# Computed effects of antibody mutations at a DUF3303 domain-containing protein from Chloroflexota

Target, DUF3303 domain-containing protein (its residues carry no prefix): MSKFLFLWESVPGYTPADPNERAALLGKLMEMTKKALDEGQITDWGLFAGGGAGYGIGEGTESDALRGAMQFAPYIKFTVHPVLSLKEVGEVMKSMAG

Starting design, an antibody Fv (H: heavy chain, L: light chain, each numbered sequentially): VH: QVQLQQPGTDLVKPGASVKLSCKASGYGFTARLMHWVKQRPGQGLEWIGNINTKSDDINQNEKFKNKATLTVDKSSSTAYMHLSSLTSEDSAVYYCAIKYFSVGYWGQGTTLTVSS VL: DIVMTQSQKFMSTSVGDRVSVTCKASQNVGNDLAWYQQKPGQSPKALIYSATNRASGVPDRFTGSGSGTDFTLTISDVQSEDLTEYFCEQSSSSSSTFGGGTKLEIK

Folding the sequences together gives this model.
Amino acid sequence: MSKFLFLWESVPGYTPADPNERAALLGKLMEMTKKALDEGQITDWGLFAGGGAGYGIGEGTESDALRGAMQFAPYIKFTVHPVLSLKEVGEVMKSMAG
Amino acid sequence: QVQLQQPGTDLVKPGASVKLSCKASGYGFTARLMHWVKQRPGQGLEWIGNINTKSDDINQNEKFKNKATLTVDKSSSTAYMHLSSLTSEDSAVYYCAIKYFSVGYWGQGTTLTVSS
Amino acid sequence: DIVMTQSQKFMSTSVGDRVSVTCKASQNVGNDLAWYQQKPGQSPKALIYSATNRASGVPDRFTGSGSGTDFTLTISDVQSEDLTEYFCEQSSSSSSTFGGGTKLEIK
Repeated sequence: MSKFLFLWESVPGYTPADPNERAALLGKLMEMTKKALDEGQITDWGLFAGGGAGYGIGEGTESDALRGAMQFAPYIKFTVHPVLSLKEVGEVMKSMAG
Repeated sequence: QVQLQQPGTDLVKPGASVKLSCKASGYGFTARLMHWVKQRPGQGLEWIGNINTKSDDINQNEKFKNKATLTVDKSSSTAYMHLSSLTSEDSAVYYCAIKYFSVGYWGQGTTLTVSS
Repeated sequence: DIVMTQSQKFMSTSVGDRVSVTCKASQNVGNDLAWYQQKPGQSPKALIYSATNRASGVPDRFTGSGSGTDFTLTISDVQSEDLTEYFCEQSSSSSSTFGGGTKLEIK
């Protein structure tokens, strides 16, 4: 189990030009995001105040991280970073001292 | 591994109340909604509602809004469903369940019998 | 509110056959549909999620198909342990609805 930072951004080429279709897509993406939160795929989510991009935080396997990201294809592009806690970093530092 | 532990049986009298429990382990209790489902003998499954175990926000089937009350105790990782004014129609198996990537994981269920 | 209908309560089949269980939604639900197997005295076990994806550990003789309103669970090469009950489920964050169930019996 690893902690991941998801950096997401909308892909302009897949955003519908029609305002009604665009609103429907956005609504579906928001519903999918709420489901991911409800099911604990992610435990935190945010939109950057400038719009069009944001973050998510989740724990799982590398396969879970990919599976979660692929649910939003092709509308959302993800950059995914595995992250270490302060405790885990401390454990690495301790092992290097020995 | 996700585990949802429910007592196997409970016997109660008409008009009484009962509090059914569901103890969770193997995942972050506050990370996932807890769902409750009713199954009467020989009948299908009826969704009762869910509770957000972090915020205590509830979504509930209108049919059950005056019958079932959902709560959680975060410190014990336990969800509760309180059933009031019991009648024979409340005799059923009651499941708790969670979902992860749309896959449902169920407790073993509590068989509730309402009998004089 | 969405109604999920499994029109056949009982279906007869034989070991080795191919059988299809159907589920119809009262309105378009996209692919938000799951299939469960329930053996007597046991809790439901997930077979299919998102209409077409097998849950972990589910044999590939179980196949989900359909989208929108009409969904099918197909069991190829039926085994004796498959002669039990199957439910469909549609769900969202705020609600869930189950089909009435279909029991597979030996012919």

All structures and binding outcomes described here are computed, not measured.

## H:Ser102→Pro

Relative to the reference, which is at first the starting design, H:Ser102→Pro makes the antibody a much poorer predicted binder of the target. The reference is unchanged. H:Ser102 lies in CDR-H3, where its side chain hydrogen-bonds to Lys35 and its backbone to Glu39, both on a target helix. With proline, the model no longer gives a reliable placement on the target. A likely reason is that proline has no hydroxyl to replace serine's and is much more rigid.

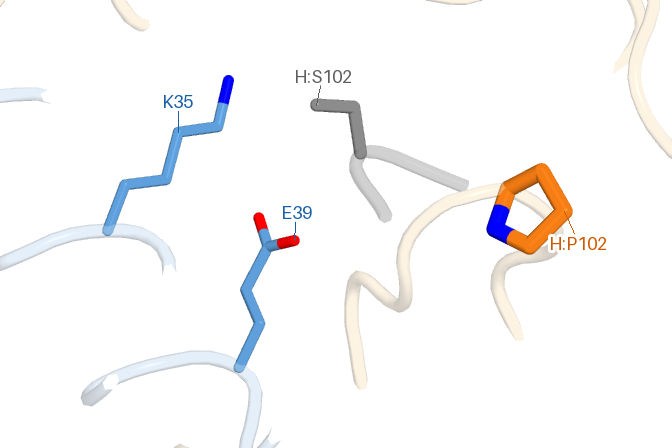
H:Ser102→Pro laid onto the earlier design's pose, with the old side chain in gray, the new one in orange and target residues Lys35 and Glu39 in blue. Only one of the repeated predictions is pictured each time, with dashes for its possible hydrogen bonds; the text counts only contacts that most of the models share.

## H:Ser102→Trp

In the model, H:Ser102→Trp renders the antibody far less sticky toward the target, and the reference stays as it is. The same two hydrogen bonds, to Lys35 and Glu39, are at stake. Tryptophan again leaves no dependable pose. Its bulk is the probable problem, since it replaces a small polar side chain that sits directly against the target.

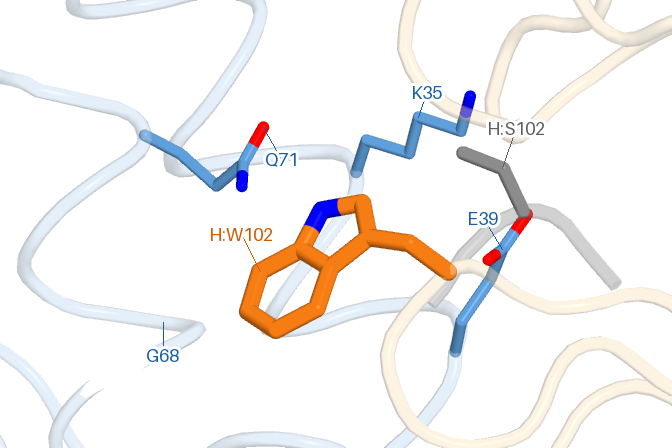
H:Ser102→Trp, shown with target residues Lys35, Glu39, Gly68 and Gln71.

## H:Leu33→Phe, H:Lys99→Arg and H:Tyr100→Asn

Carrying H:Leu33→Phe, H:Lys99→Arg and H:Tyr100→Asn together, the antibody is now predicted to bind the target more readily. All three mutations are carried forward in the new reference.

In CDR-H1, H:Leu33 packs on Asp38 and pairs with it backbone to backbone. H:Phe33 keeps both contacts and also packs on Leu37. In CDR-H3, H:Lys99 only packs on Glu39, whereas H:Arg99 adds a salt bridge with Asp38. H:Tyr100 gives up its packing on Gln41 and its hydrogen bond to Asp64, and H:Asn100 makes only slight contact with Glu39.

The pose also shifts. H:Arg32 now packs on Gly40, H:His35 hydrogen-bonds to Asp38, and H:Lys54 forms a salt bridge with Asp44. In exchange, H:Ala31 loses its backbone pairing with Gly40, and H:Phe101 loses its backbone hydrogen bond to Glu39 and its packing on Asp64. The added aromatic and charged contacts plausibly outweigh these losses, but this design cannot divide the gain among the three mutations.

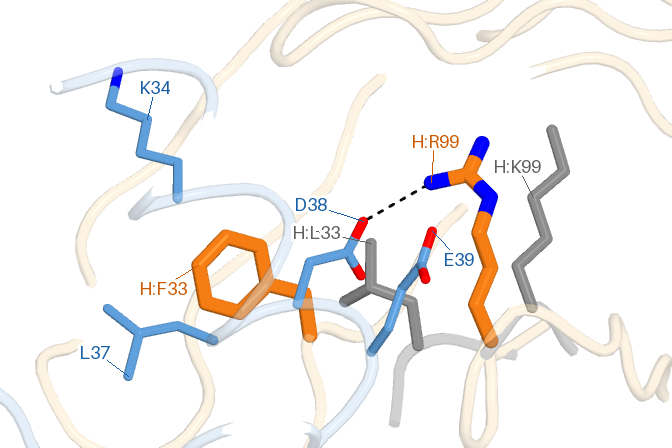
H:Leu33→Phe and H:Lys99→Arg, shown with target residues Lys34, Leu37, Asp38 and Glu39.

## L:Ser93→Ala

L:Ser93→Ala in the antibody: likely on par with the reference, which is retained. In this pose L:Ser93, in CDR-L3, makes only marginal contact with Glu31, and alanine does the same. The serine hydroxyl makes no hydrogen bond to the target here, which probably explains why its removal matters so little.

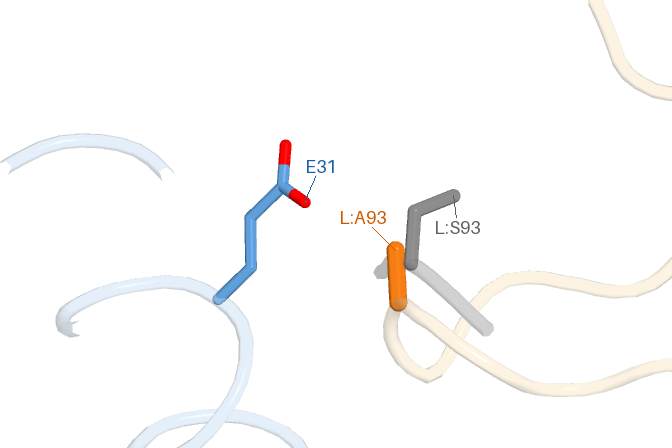
L:Ser93→Ala, shown with target residue Glu31.

## L:Asp32→Gly

L:Asp32→Gly renders the antibody less potent, by prediction, at binding the target, so the reference keeps its aspartate. L:Asp32, in CDR-L1, packs on Lys35 and forms a salt bridge with it. Glycine has no side chain to do either and is left with a faint contact. The neighboring L:Ser91 also loses a hydrogen bond to Lys35. The loss of a negative charge facing a lysine is the likely cause.

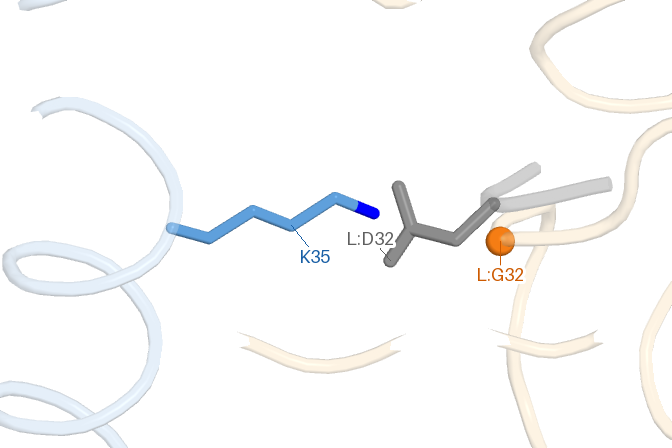
L:Asp32→Gly, shown with target residue Lys35.

## H:Ser102→Asp

Relative to the reference, H:Ser102→Asp makes the antibody a much poorer predicted binder of the target, and serine is kept. Since the pose shift, the H:Ser102 side chain hydrogen-bonds to Glu39 and Gln41, while its backbone still bonds to Glu39. The aspartate version has no trustworthy pose. Aspartate is still small and polar, but it probably sets a negative charge against that of Glu39.

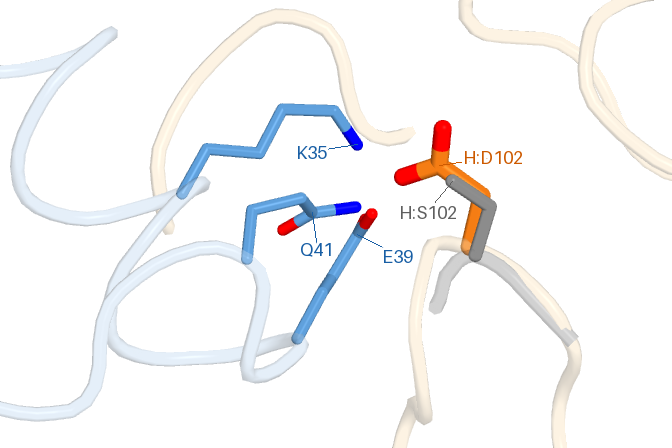
H:Ser102→Asp laid onto the earlier design's pose, with target residues Lys35, Glu39 and Gln41.

## L:Ser91→Pro

In the model, L:Ser91→Pro renders the antibody stickier toward the target, and proline joins the reference. L:Ser91, in CDR-L3, bonds to Lys35 through both its backbone and its side chain. L:Pro91 keeps the backbone hydrogen bond and gives up the other. Nearby, L:Ser93 gains packing on Lys34 and a hydrogen bond to Asp38. H:Arg99 also comes close to Lys35, a pairing of like charges that is unlikely to help. Proline's rigidity may hold the loop in a favorable shape, though the contacts alone do not prove it.

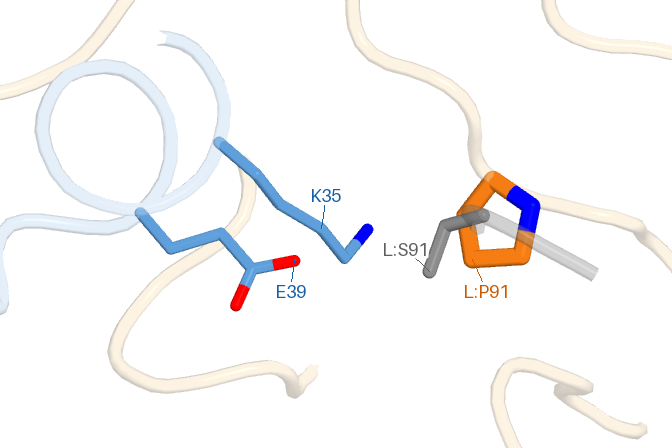
L:Ser91→Pro, shown with target residues Lys35 and Glu39.

## H:Arg99→Lys, L:Asp32→Gln and L:Ser93→Asp

Carrying H:Arg99→Lys, L:Asp32→Gln and L:Ser93→Asp, the antibody is now predicted to bind the target far less readily, and none of the three is kept. The reference has salt bridges from H:Arg99 to Asp38 and from L:Asp32 to Lys35, while L:Ser93 packs on Lys34 and Asp38 and hydrogen-bonds to Asp38. The triple mutant has no reliable pose. Glutamine removes a negative charge facing Lys35, and L:Asp93 would add one near Asp38. Either could hurt, but the combination does not show which mutation is responsible.

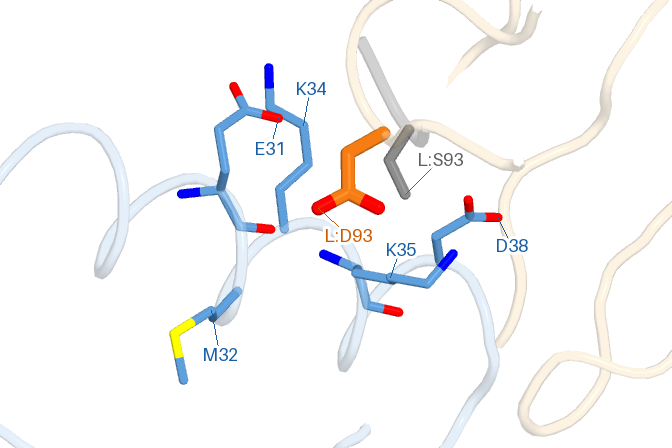
L:Ser93→Asp laid onto the earlier design's pose, with target residues Glu31, Met32, Lys34, Lys35 and Asp38.

## H:Phe33→Leu, H:Arg99→Tyr and L:Asp32→Asn

H:Phe33→Leu, H:Arg99→Tyr and L:Asp32→Asn in the antibody: likely a much poorer binder than the reference, which does not change. H:Phe33 now packs on Lys34, Leu37 and Asp38, and its backbone pairs with Asp38. The mutations trim that aromatic surface and remove the charges behind both salt bridges, H:Arg99 with Asp38 and L:Asp32 with Lys35. No convincing pose remains. Lost charge is a reasonable suspect, but the three effects cannot be separated here.

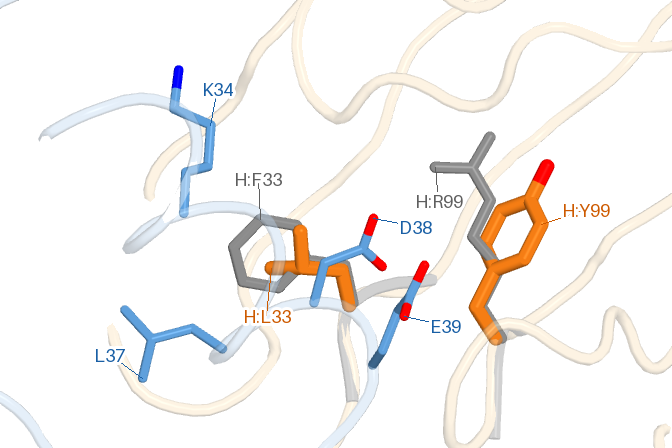
H:Phe33→Leu and H:Arg99→Tyr laid onto the earlier design's pose, with target residues Lys34, Leu37, Asp38 and Glu39.

## H:Arg32→Val, H:Phe33→Leu and L:Asp32→Asn

H:Arg32→Val, H:Phe33→Leu and L:Asp32→Asn render the antibody far less potent, by prediction, at binding the target. The reference stands. H:Arg32, in CDR-H1, packs on Glu39 and Gly40, and its side chain hydrogen-bonds to the backbone of Glu39. Valine cannot form that hydrogen bond, and asparagine cannot supply aspartate's charge to Lys35. The pose is again unreliable, and the blame remains shared.

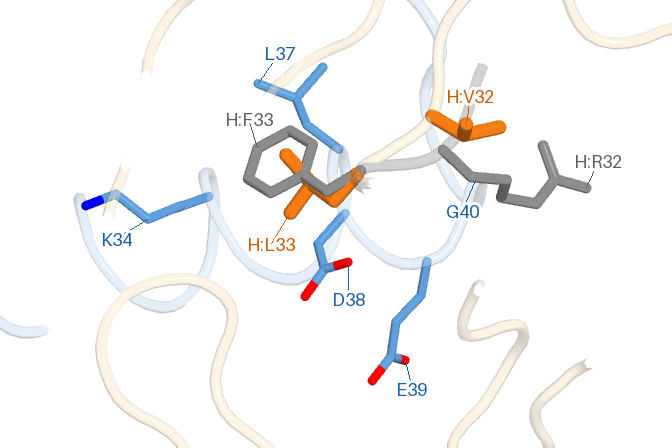
H:Arg32→Val and H:Phe33→Leu laid onto the earlier design's pose, with target residues Lys34, Leu37, Asp38, Glu39 and Gly40.

## L:Asp32→Asn

Relative to the reference, L:Asp32→Asn alone makes the antibody a much poorer predicted binder of the target, and aspartate stays. Asparagine is close to aspartate in size but uncharged, so the salt bridge with Lys35 cannot form, and the model finds no dependable pose. Lost charge is the likely reason. This single mutation is enough to account for the failure of the two preceding combinations, although their other mutations may contribute. The contacts do not explain why asparagine fares worse than glycine did in the earlier reference.

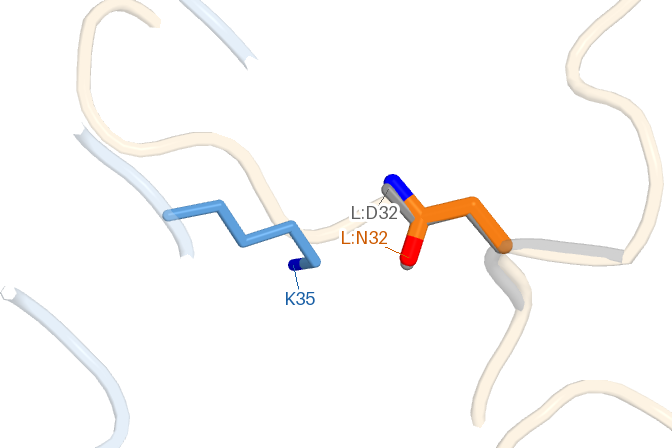
L:Asp32→Asn laid onto the earlier design's pose, with target residue Lys35.

## H:Arg32→His

In the model, H:Arg32→His renders the antibody less sticky toward the target, and arginine is retained. H:His32 makes only weak contact with Leu37, Asp38, Glu39 and Gly40. It loses arginine's packing and its hydrogen bond to the Glu39 backbone. Histidine is polar but shorter, so reach is the probable shortfall.

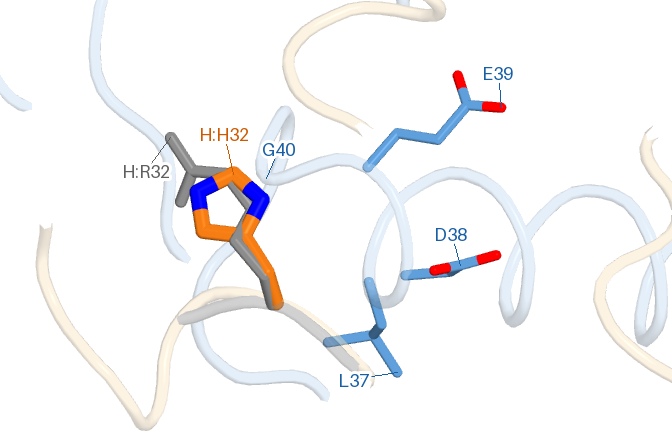
H:Arg32→His, shown with target residues Leu37, Asp38, Glu39 and Gly40.

## H:His35→Asn

Carrying H:His35→Asn, the antibody is now predicted to bind the target far less readily, and the reference keeps its histidine. H:His35, in CDR-H1, hydrogen-bonds to Asp38. Asparagine is also polar, yet it only grazes that residue, perhaps because it is smaller.

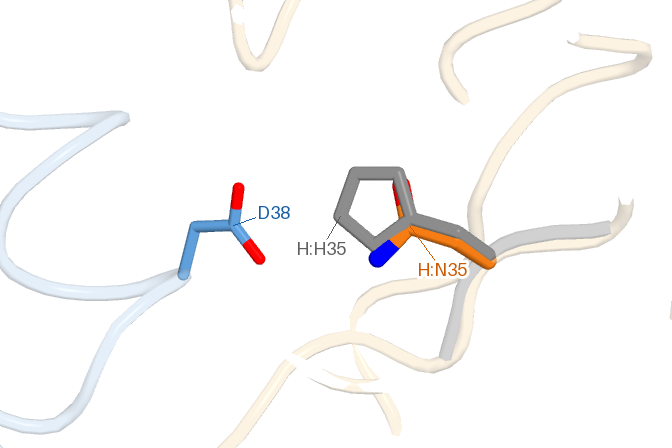
H:His35→Asn, shown with target residue Asp38.

## H:Arg99→Lys

H:Arg99→Lys in the antibody: likely a much poorer binder than the reference, so arginine remains. Lysine still packs on Glu39 but loses the salt bridge with Asp38. Elsewhere, H:Lys54 loses its hydrogen bond to the backbone of Thr43. Both side chains are positive, so charge alone appears insufficient; arginine's larger, flatter charged group probably suits this site better.

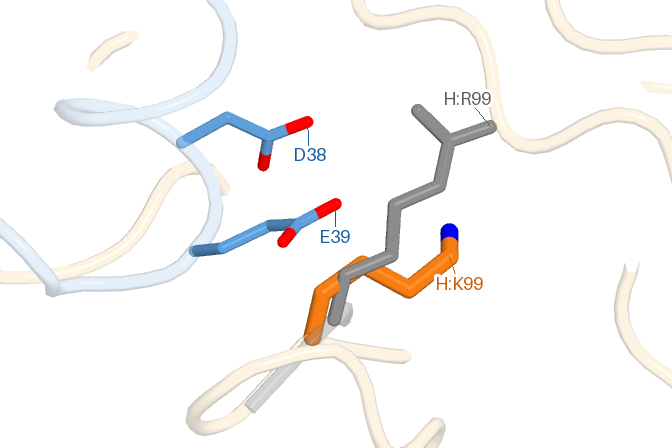
H:Arg99→Lys, shown with target residues Asp38 and Glu39.

## H:Asn100→Thr

H:Asn100→Thr renders the antibody less potent, by prediction, at binding the target, and asparagine is kept. Both residues make only slight contact with Glu39, so the local contacts do not explain the result. The losses lie elsewhere: H:Phe101 no longer packs on Gly40, and L:Pro91 loses its backbone hydrogen bond to Lys35.

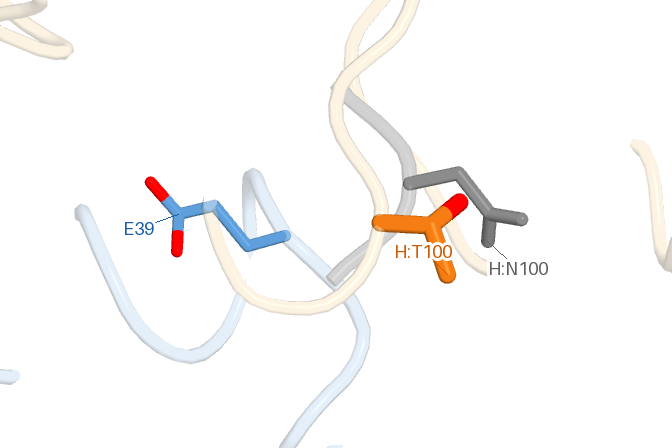
H:Asn100→Thr, shown with target residue Glu39.

## H:Arg32→Val

Relative to the reference, H:Arg32→Val alone makes the antibody a much poorer predicted binder of the target, and the reference is unchanged. Valine is short and nonpolar, so it cannot replace the hydrogen bond to the Glu39 backbone, which is a likely cause. No reliable pose remains.

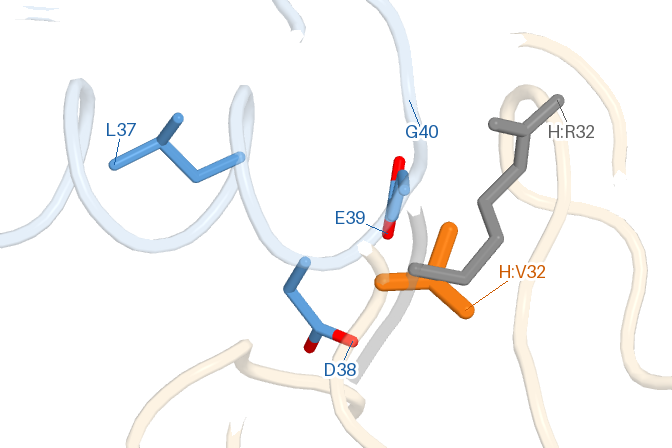
H:Arg32→Val laid onto the earlier design's pose, with target residues Leu37, Asp38, Glu39 and Gly40.

## H:Asn100→Arg

In the model, H:Asn100→Arg renders the antibody far less sticky toward the target, and asparagine stays. A positive charge near Glu39 might look helpful, yet no dependable pose results. The slight contact made by H:Asn100 does not explain why.

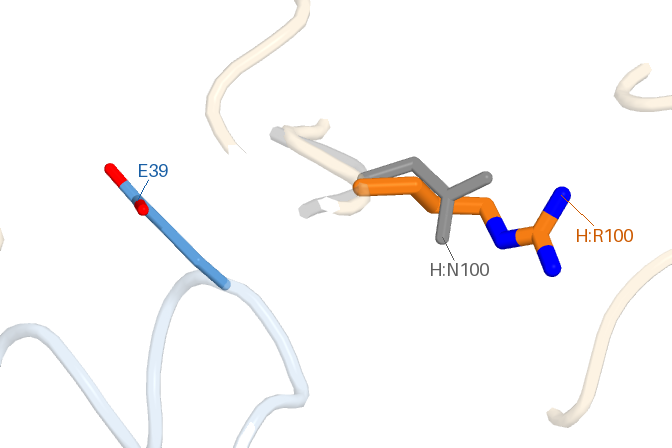
H:Asn100→Arg laid onto the earlier design's pose, with target residue Glu39.

## The final design

The best design overall is the last reference: the starting antibody with H:Leu33→Phe, H:Lys99→Arg, H:Tyr100→Asn and L:Ser91→Pro. It is predicted to bind far better than the starting design.

Final design: VH: QVQLQQPGTDLVKPGASVKLSCKASGYGFTARFMHWVKQRPGQGLEWIGNINTKSDDINQNEKFKNKATLTVDKSSSTAYMHLSSLTSEDSAVYYCAIRNFSVGYWGQGTTLTVSS VL: DIVMTQSQKFMSTSVGDRVSVTCKASQNVGNDLAWYQQKPGQSPKALIYSATNRASGVPDRFTGSGSGTDFTLTISDVQSEDLTEYFCEQPSSSSSTFGGGTKLEIK

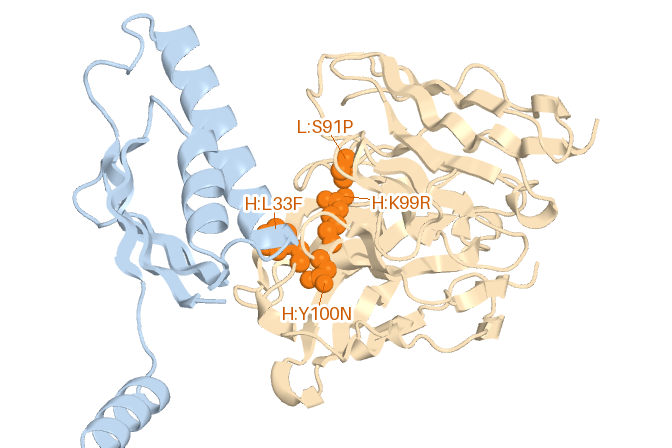
The whole final complex, with the target in pale blue, the binder in pale orange and the side chains that differ from the start as orange spheres.

## What this target wants from a binder

The predictions favor a binder that matches the charges on the target's helix from Glu31 to Glu39 and follows the chain into Gly40 and Gln41. Lys35 calls for a negative partner: aspartate at L:32 is preferred to glycine or asparagine. Asp38 and Glu39 favor arginine at H:99, where lysine alone is much weaker, and arginine at H:32, where histidine and valine both fall short. Histidine at H:35 is preferred to asparagine.

Serine at H:102 suits its close contact with Glu39; proline, tryptophan and aspartate all fare much worse there. Phenylalanine at H:33 offers broad packing on Lys34, Leu37 and Asp38, but its own benefit is never isolated. Asparagine at H:100 is preferred to threonine or arginine for reasons the contacts leave open, and its advantage over the original tyrosine is untested on its own. Proline at L:91 is favored over serine. At L:93, alanine matches serine in an earlier pose, but it is not tested after serine gains its hydrogen bond to Asp38.

The main things to avoid are neutralizing the charged residues that face Lys35 and Asp38, shortening the side chain at H:32, and placing bulk, rigidity or negative charge at H:102.